# A nanobody's CDR3 against protein YjdM

Our target was protein YjdM, and our binder was a nanobody of 120 residues. The site combined a stretch of target strand with neighbouring loops, where lysines lay among hydrophobic side chains. Every structure and binding outcome here came from computational prediction, and none from an assay.

Target sequence: MSLPNCPKCQSEYVYEDGILLVCPECAYEWNPAEVEKEEGLVVIDANGKQLADGDTVTLIKDLKVKGAPKDLKQGTRVKNIRLVEGDHNIDCKIDGFGAMKLKSEFVKKL

Starting nanobody: DVQLVESGGGLVQAGGSLGLSCAASGTLYSDNTMGWYRQAPGKQREMVATSTSGGTTTYADSAKGRFTISRDNAKNTVYLQMNSLKPEDTAVYYCNYEGRPSPDIILTYWGQGTQVTVSS

Co-folded model of the target and the binder:
């Protein structure tokens, strides 16, 4: 048996259940192939600086939001971003506007 | 705001079929994408299928050939027909709505999810 230990509790008794690994001691279940693919997304801000999950950024320009009373203004702080794939590669939540995706070319790292 | 109401989940035997539906209401955008995502225990939420308001569909590899997404624009409703279900399809299925108020911004909304359980 060459299965890894449980990433939560380090149990040696991890077993396979289909494509999942299961820890019988803490009930954690995971797909080891999917864990290996979560790494490596590279996102660059408007100034050429690399971004990471959890960063705080600011908008470098006003962005229009049809159906909202006002635009998102330049300088708005956006905390705790999450990097995602796609053209709109920043997943975030902004008070007054809700959950949204933004382009990294419109933000700068604080 | 956009509200999403999912229905159609439940328990089904392997090899069986289920149809999911999700109705959107509230402040809707003519340029939008609706879709289905799922999350199994211990896994990240993953895309299953999407359908743009312009008629473009996308499927995850795991769904191709078994699942069909469709939409009724008049009802602002998206459907997922799931055939040949397997135990590994067991997950909470979430409806997703992505509205595009402008080219620069995507607003995202999620339903509460509906459980799909496929027994062996």

Residues are numbered sequentially along each chain, not by an antibody scheme. The nanobody's CDR3 ran along the target strand from A99 to L102 and reached loop residues including K61, L63, K66, H88 and F106. Each design was made from the best one so far, which I will call the parent, and only an improvement displaced it.

## The target loops at K66 and H88

We began with P101N. The binder's proline rested against target V65 and K66. Predicted binding improved over the parent, and the replacement was kept. Asparagine preserved that packing and added a hydrogen bond to the K66 backbone. Proline cannot donate such a bond, which plausibly explained the gain.

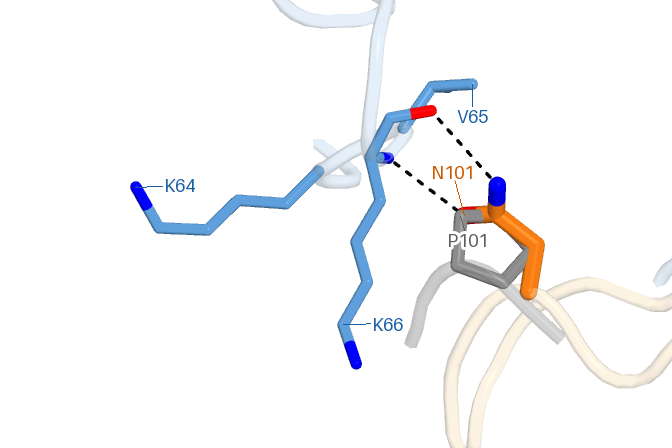
P101N beside target K64, V65 and K66, with the old side chain gray, the new one orange and target residues blue. Each close-up shows one of several predicted models, with close polar atoms joined by dashes; the text counts only contacts that most of the models share.

Next came I106H. The isoleucine leaned on target H88, while its backbone paired with that of target K101. The replacement seemed not to matter for predicted binding, so the parent stayed. Histidine kept both interactions, although a backbone hydrogen bond from binder D104 to H88 disappeared. A small ring was apparently tolerable here.

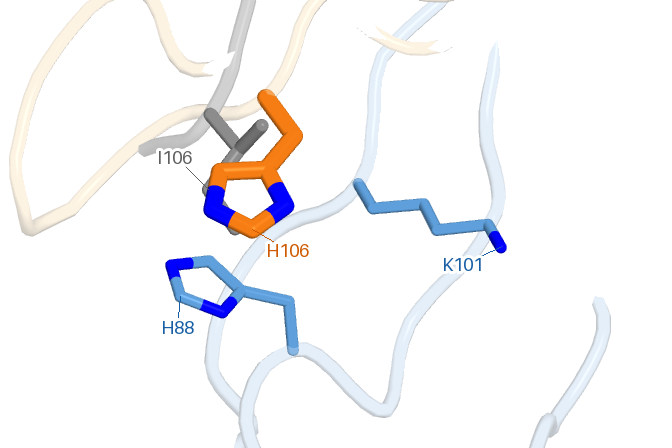
I106H with target H88 and K101.

We then examined I106Y, at the same isoleucine against target H88. Predicted binding was diminished by it. Tyrosine made the same contacts, so they offered no explanation, though its larger ring may have fitted less comfortably.

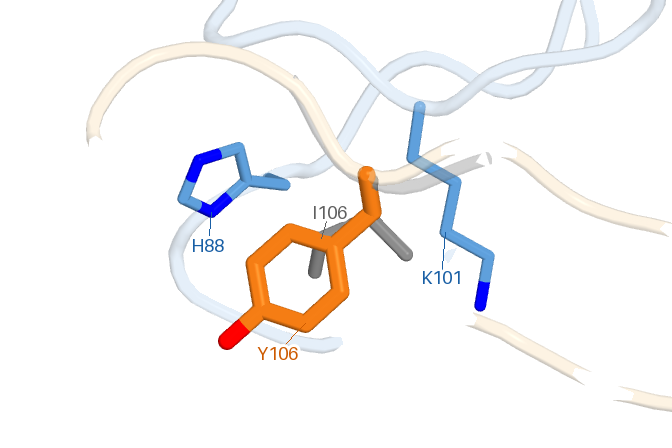
I106Y with target H88 and K101.

In the parent, binder S102 only grazed target K64. With S102T, modelled binding improved, and this design became the parent. Threonine settled against target K66, probably because its extra methyl group could meet the greasy stem of the lysine.

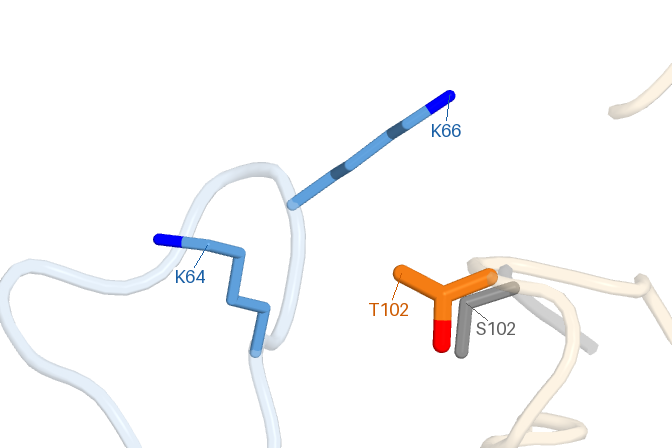
S102T with target K64 and K66.

## The target strand and the binder's CDRs

Then came N101Q + I105W + T108L. Binder N101 bonded to the target's K66 backbone, I105 nestled among target L63, M100 and L102, and T108 paired with the target's A99 backbone while touching M100. The combination seemed to hurt predicted binding badly. The model could no longer place the nanobody reliably. All three side chains had grown, so crowding was plausible, but no single one could be blamed.

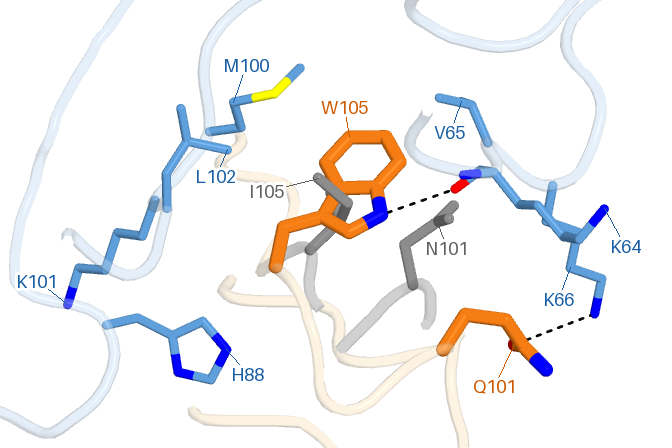
I105W and N101Q with target residues including K66, M100 and L102.

Over in CDR2 we examined T56I, where the threonine had no lasting contact with the target. Predicted binding was essentially unaffected, and the parent remained. Isoleucine found no partner either, as one might expect away from the interface.

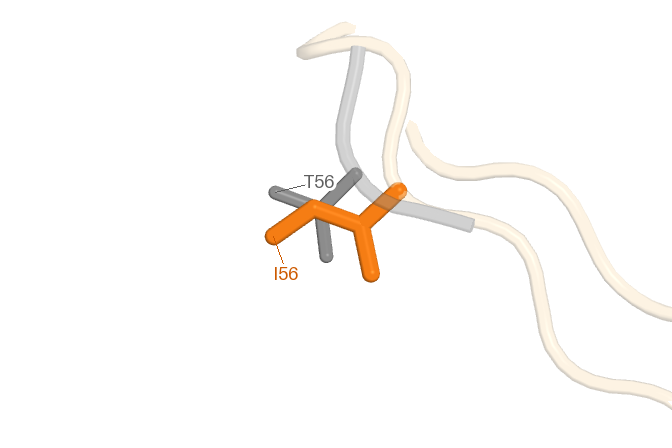
T56I, with no target residue near enough to be drawn.

Back in CDR3, the design was E98D + R100Y + T108V. Binder E98 lay against target K101 in a salt bridge, R100 brushed target H88, and T108 sat by target A99 and M100. Computed binding improved over the parent, and all three replacements were carried forward.

Aspartate kept the salt bridge, and tyrosine still hardly reached H88. Valine retained the backbone bond to A99 and fitted against target A99, M100 and K101, while binder I106 also gained contact with K101. Trading a hydroxyl for a methyl may have suited this nonpolar surface, but the design could not apportion the credit.

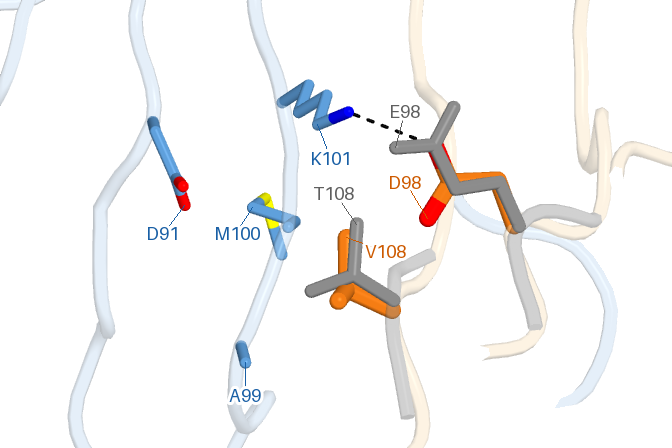
T108V and E98D with target D91, A99, M100 and K101.

## The hydrophobic patch and its rim

I105Y replaced the isoleucine lodged among target L63, M100 and L102. It seemed to hurt predicted binding severely, and no dependable pose emerged. This patch probably had room for a compact aliphatic group but not a large aromatic one, a reading consistent with the earlier design containing tryptophan.

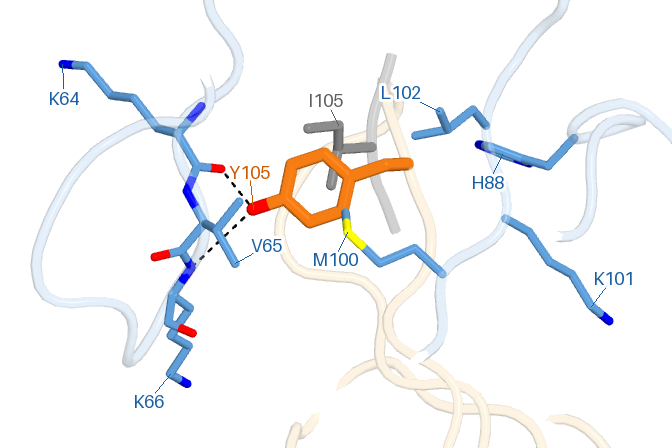
I105Y with target residues including H88, M100 and L102.

We examined N101V, at the asparagine that touched target K66 and bonded to its backbone. Predicted binding was greatly diminished, and the nanobody's placement became uncertain. Valine's side chain cannot form hydrogen bonds, and its branching may also have strained the loop.

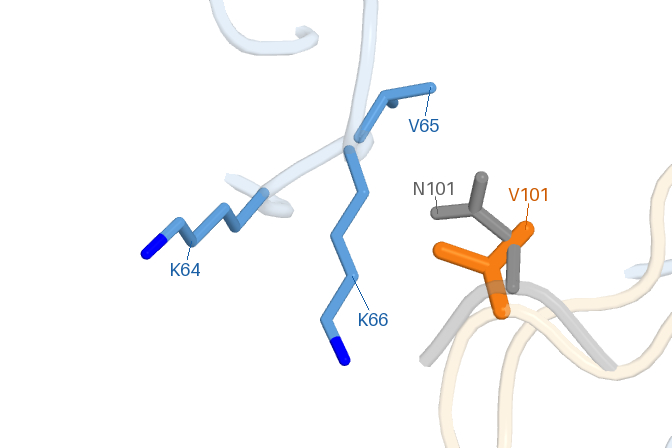
N101V, laid onto the earlier design's pose, with target K64, V65 and K66.

The design P103L + I106K + V108T altered a proline whose backbone bonded to target H88, an isoleucine against target H88 and K101, and a valine lying along the target strand. Modelled binding deteriorated sharply versus the parent.

The backbone bonds survived, and the new lysine even formed a salt bridge with target D87. Threonine, however, lost the valine's contacts with target M100 and K101. That loss may have contributed, as may removing a proline that stiffened the loop, but the effects could not be separated.

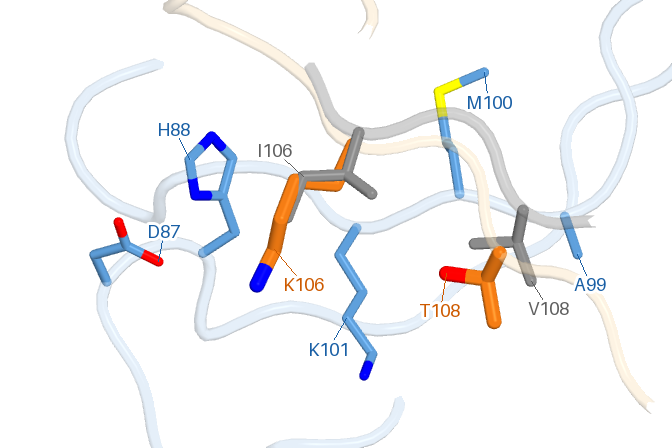
I106K and V108T with target D87, H88, A99, M100 and K101.

D104A removed an aspartate that formed a salt bridge with target K61 and touched target L63 and F106. It seemed not to matter for predicted binding, and was not adopted. Alanine kept only the F106 contact, while binder P103 gained a backbone hydrogen bond to target K103. Either the salt bridge was worth little, or the new bond compensated.

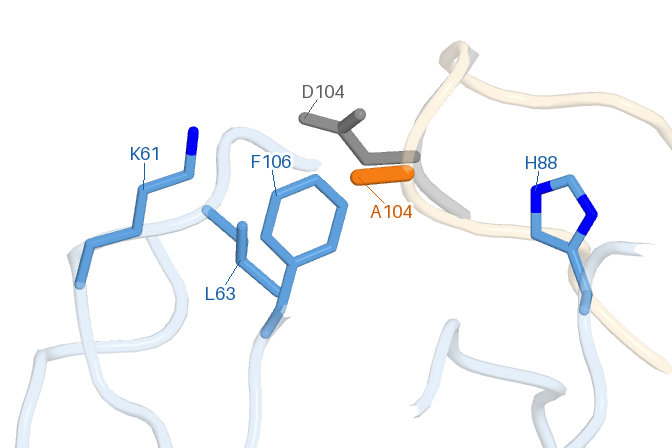
D104A with target K61, L63, H88 and F106.

## The contacts with H88 and K66

We examined I106W, at the isoleucine that now touched both target H88 and K101. Predicted binding was diminished by it. Tryptophan kept the backbone pairing and added a hydrogen bond to H88, yet no longer packed against K101. The new bond apparently did not pay for the bulkier ring.

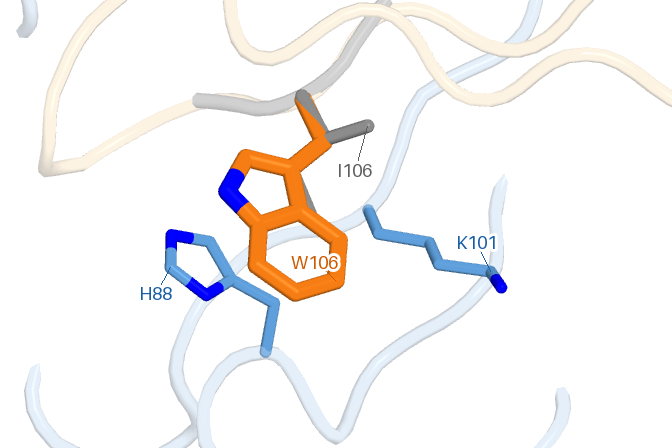
I106W with target H88 and K101.

I106Y was also made in this parent, replacing the same isoleucine against target H88 and K101. Computed binding deteriorated. Tyrosine also gave up the packing against K101. Since it had fared worse before that contact existed, size or shape seemed the more general explanation.

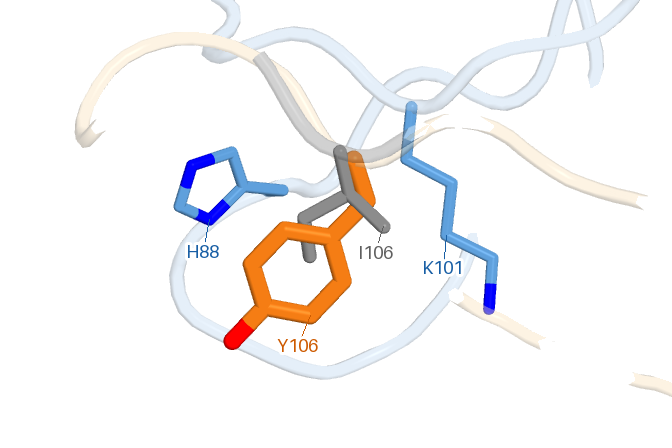
I106Y with target H88 and K101.

N101P restored the starting proline in place of the asparagine bonded to the target's K66 backbone. It seemed to hurt predicted binding greatly, leaving no trustworthy pose. Losing the hydrogen bond probably mattered, although proline had allowed a pose at the start, so the remodelled loop may have come to depend on asparagine.

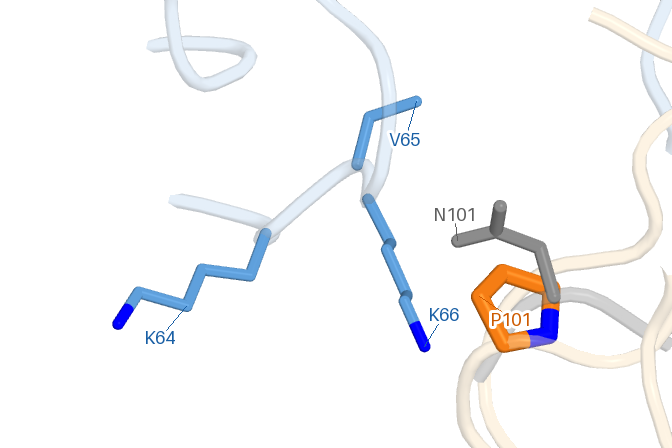
N101P with target K64, V65 and K66.

We then examined D98E + N101P + T102N. Binder D98 was paired with target K101, while N101 and T102 both met target K66. Predicted binding was greatly diminished. Glutamate kept the salt bridge, proline touched K66 without a hydrogen bond, and the new asparagine bonded instead to the target's K64 backbone. Binder Y29 picked up a bond to the K66 backbone, and D104 left target L63. Proline was the likeliest cause, given its result alone.

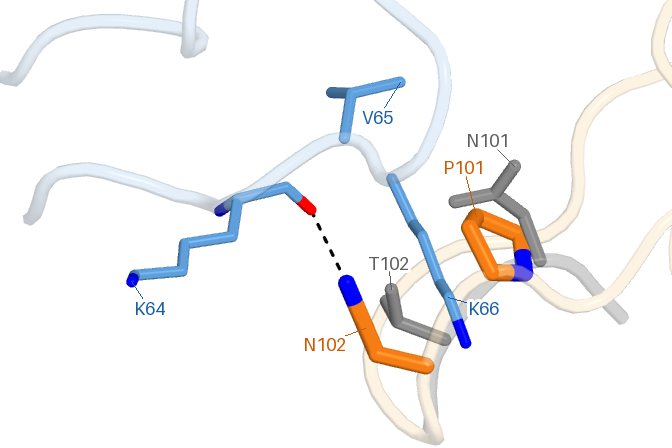
N101P and T102N with target K64, V65 and K66.

## The target strand around K101

D98P replaced the aspartate that formed a salt bridge with target K101. Modelled binding deteriorated steeply versus the parent, and the model settled on no convincing arrangement. Proline removed the charge and may also have distorted the base of CDR3.

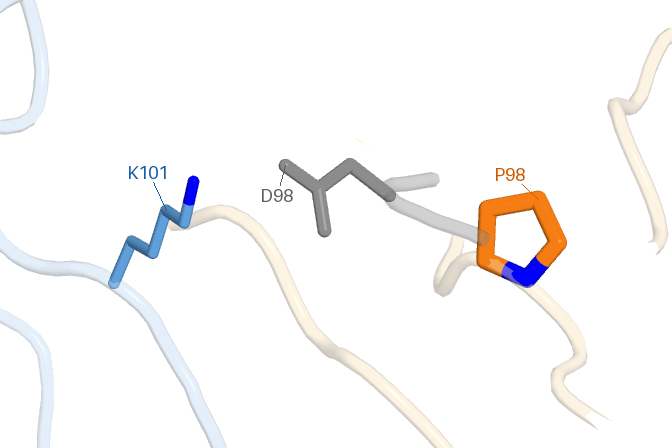
D98P with target K101.

D98G took away the same partner for target K101. It seemed to hurt predicted binding, plainly but less than proline had. Glycine made no persistent target contact, suggesting that the salt bridge mattered, although added flexibility could have contributed.

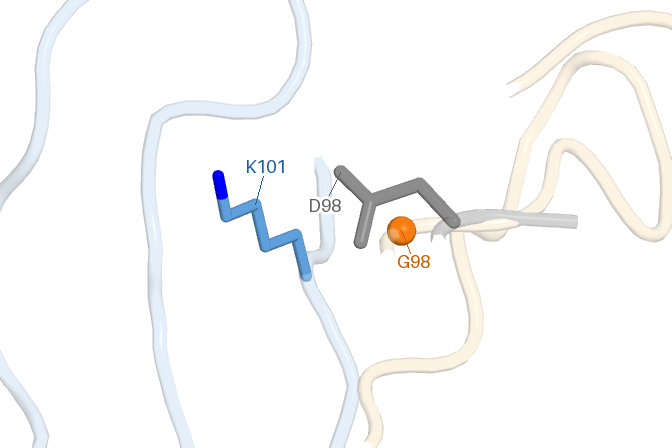
D98G with target K101.

We examined N101R + P103T + L107I, where the old residues met the target's K66, H88 and M100, respectively. Predicted binding was severely diminished, and the pose could not be trusted. Arginine brought a positive charge to a lysine-rich loop and displaced the asparagine, but the other replacements may have shared responsibility.

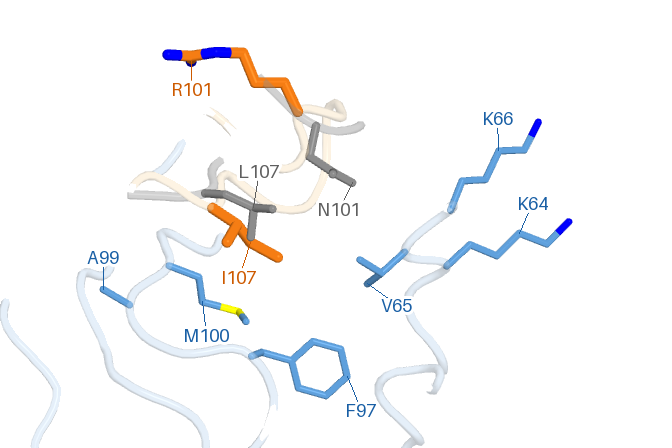
L107I and N101R with target residues including K66, A99 and M100.

D98E lengthened the acidic side chain paired with target K101. Predicted binding held steady, so the parent stayed. Glutamate kept the salt bridge and lay against the lysine, while binder I106 lost its packing there. Either acid seemed to serve, suggesting that the earlier joint gain owed more to T108V or R100Y than to E98D.

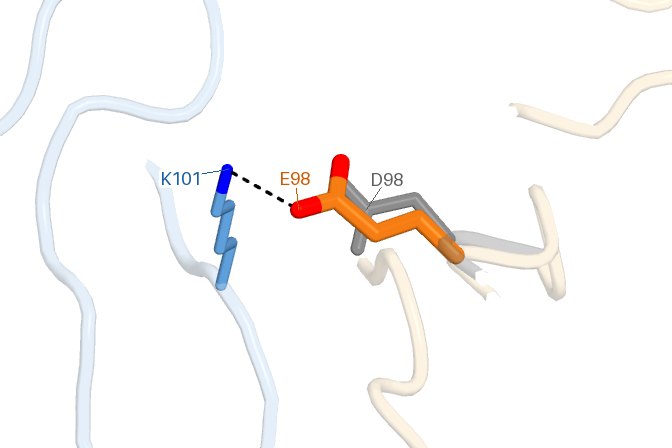
D98E with target K101.

## The interface as a whole

The best design carried E98D + R100Y + P101N + S102T + T108V. Its predicted binding was far better than that of the starting nanobody, and its interface was modelled with confidence.

Final nanobody: DVQLVESGGGLVQAGGSLGLSCAASGTLYSDNTMGWYRQAPGKQREMVATSTSGGTTTYADSAKGRFTISRDNAKNTVYLQMNSLKPEDTAVYYCNYDGYNTPDIILVYWGQGTQVTVSS

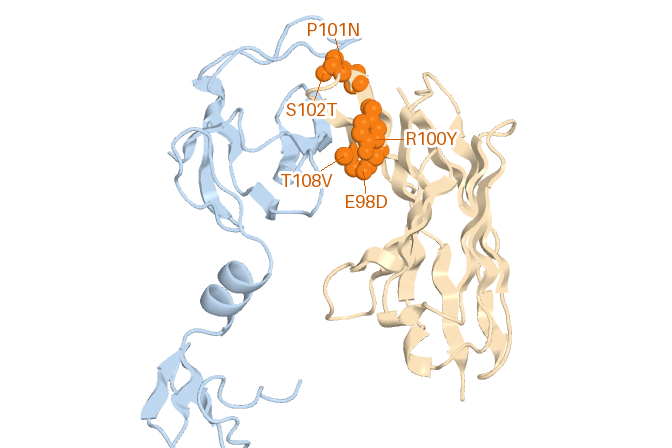
The final complex, with the target pale blue, the binder pale orange and side chains that differ from the start as orange spheres.

So what did this target want? The predictions favored a CDR3 whose backbone paired with the target strand through binder positions 106 and 108. They favored an acid at binder position 98 for target K101, asparagine at 101 for the target's K66 backbone, and threonine at 102 against that same lysine.

Compact hydrophobic side chains supplied most of the remaining predicted interface: isoleucine at binder position 105 among target L63, M100 and L102, isoleucine at 106 against target H88, and probably valine at 108. Binder P103 and L107 also made contacts but were never tested alone, whereas position 104 could do without its charge.

The predictions argued against large aromatic rings at binder positions 105 and 106, proline or glycine at 98, and giving up the asparagine at 101.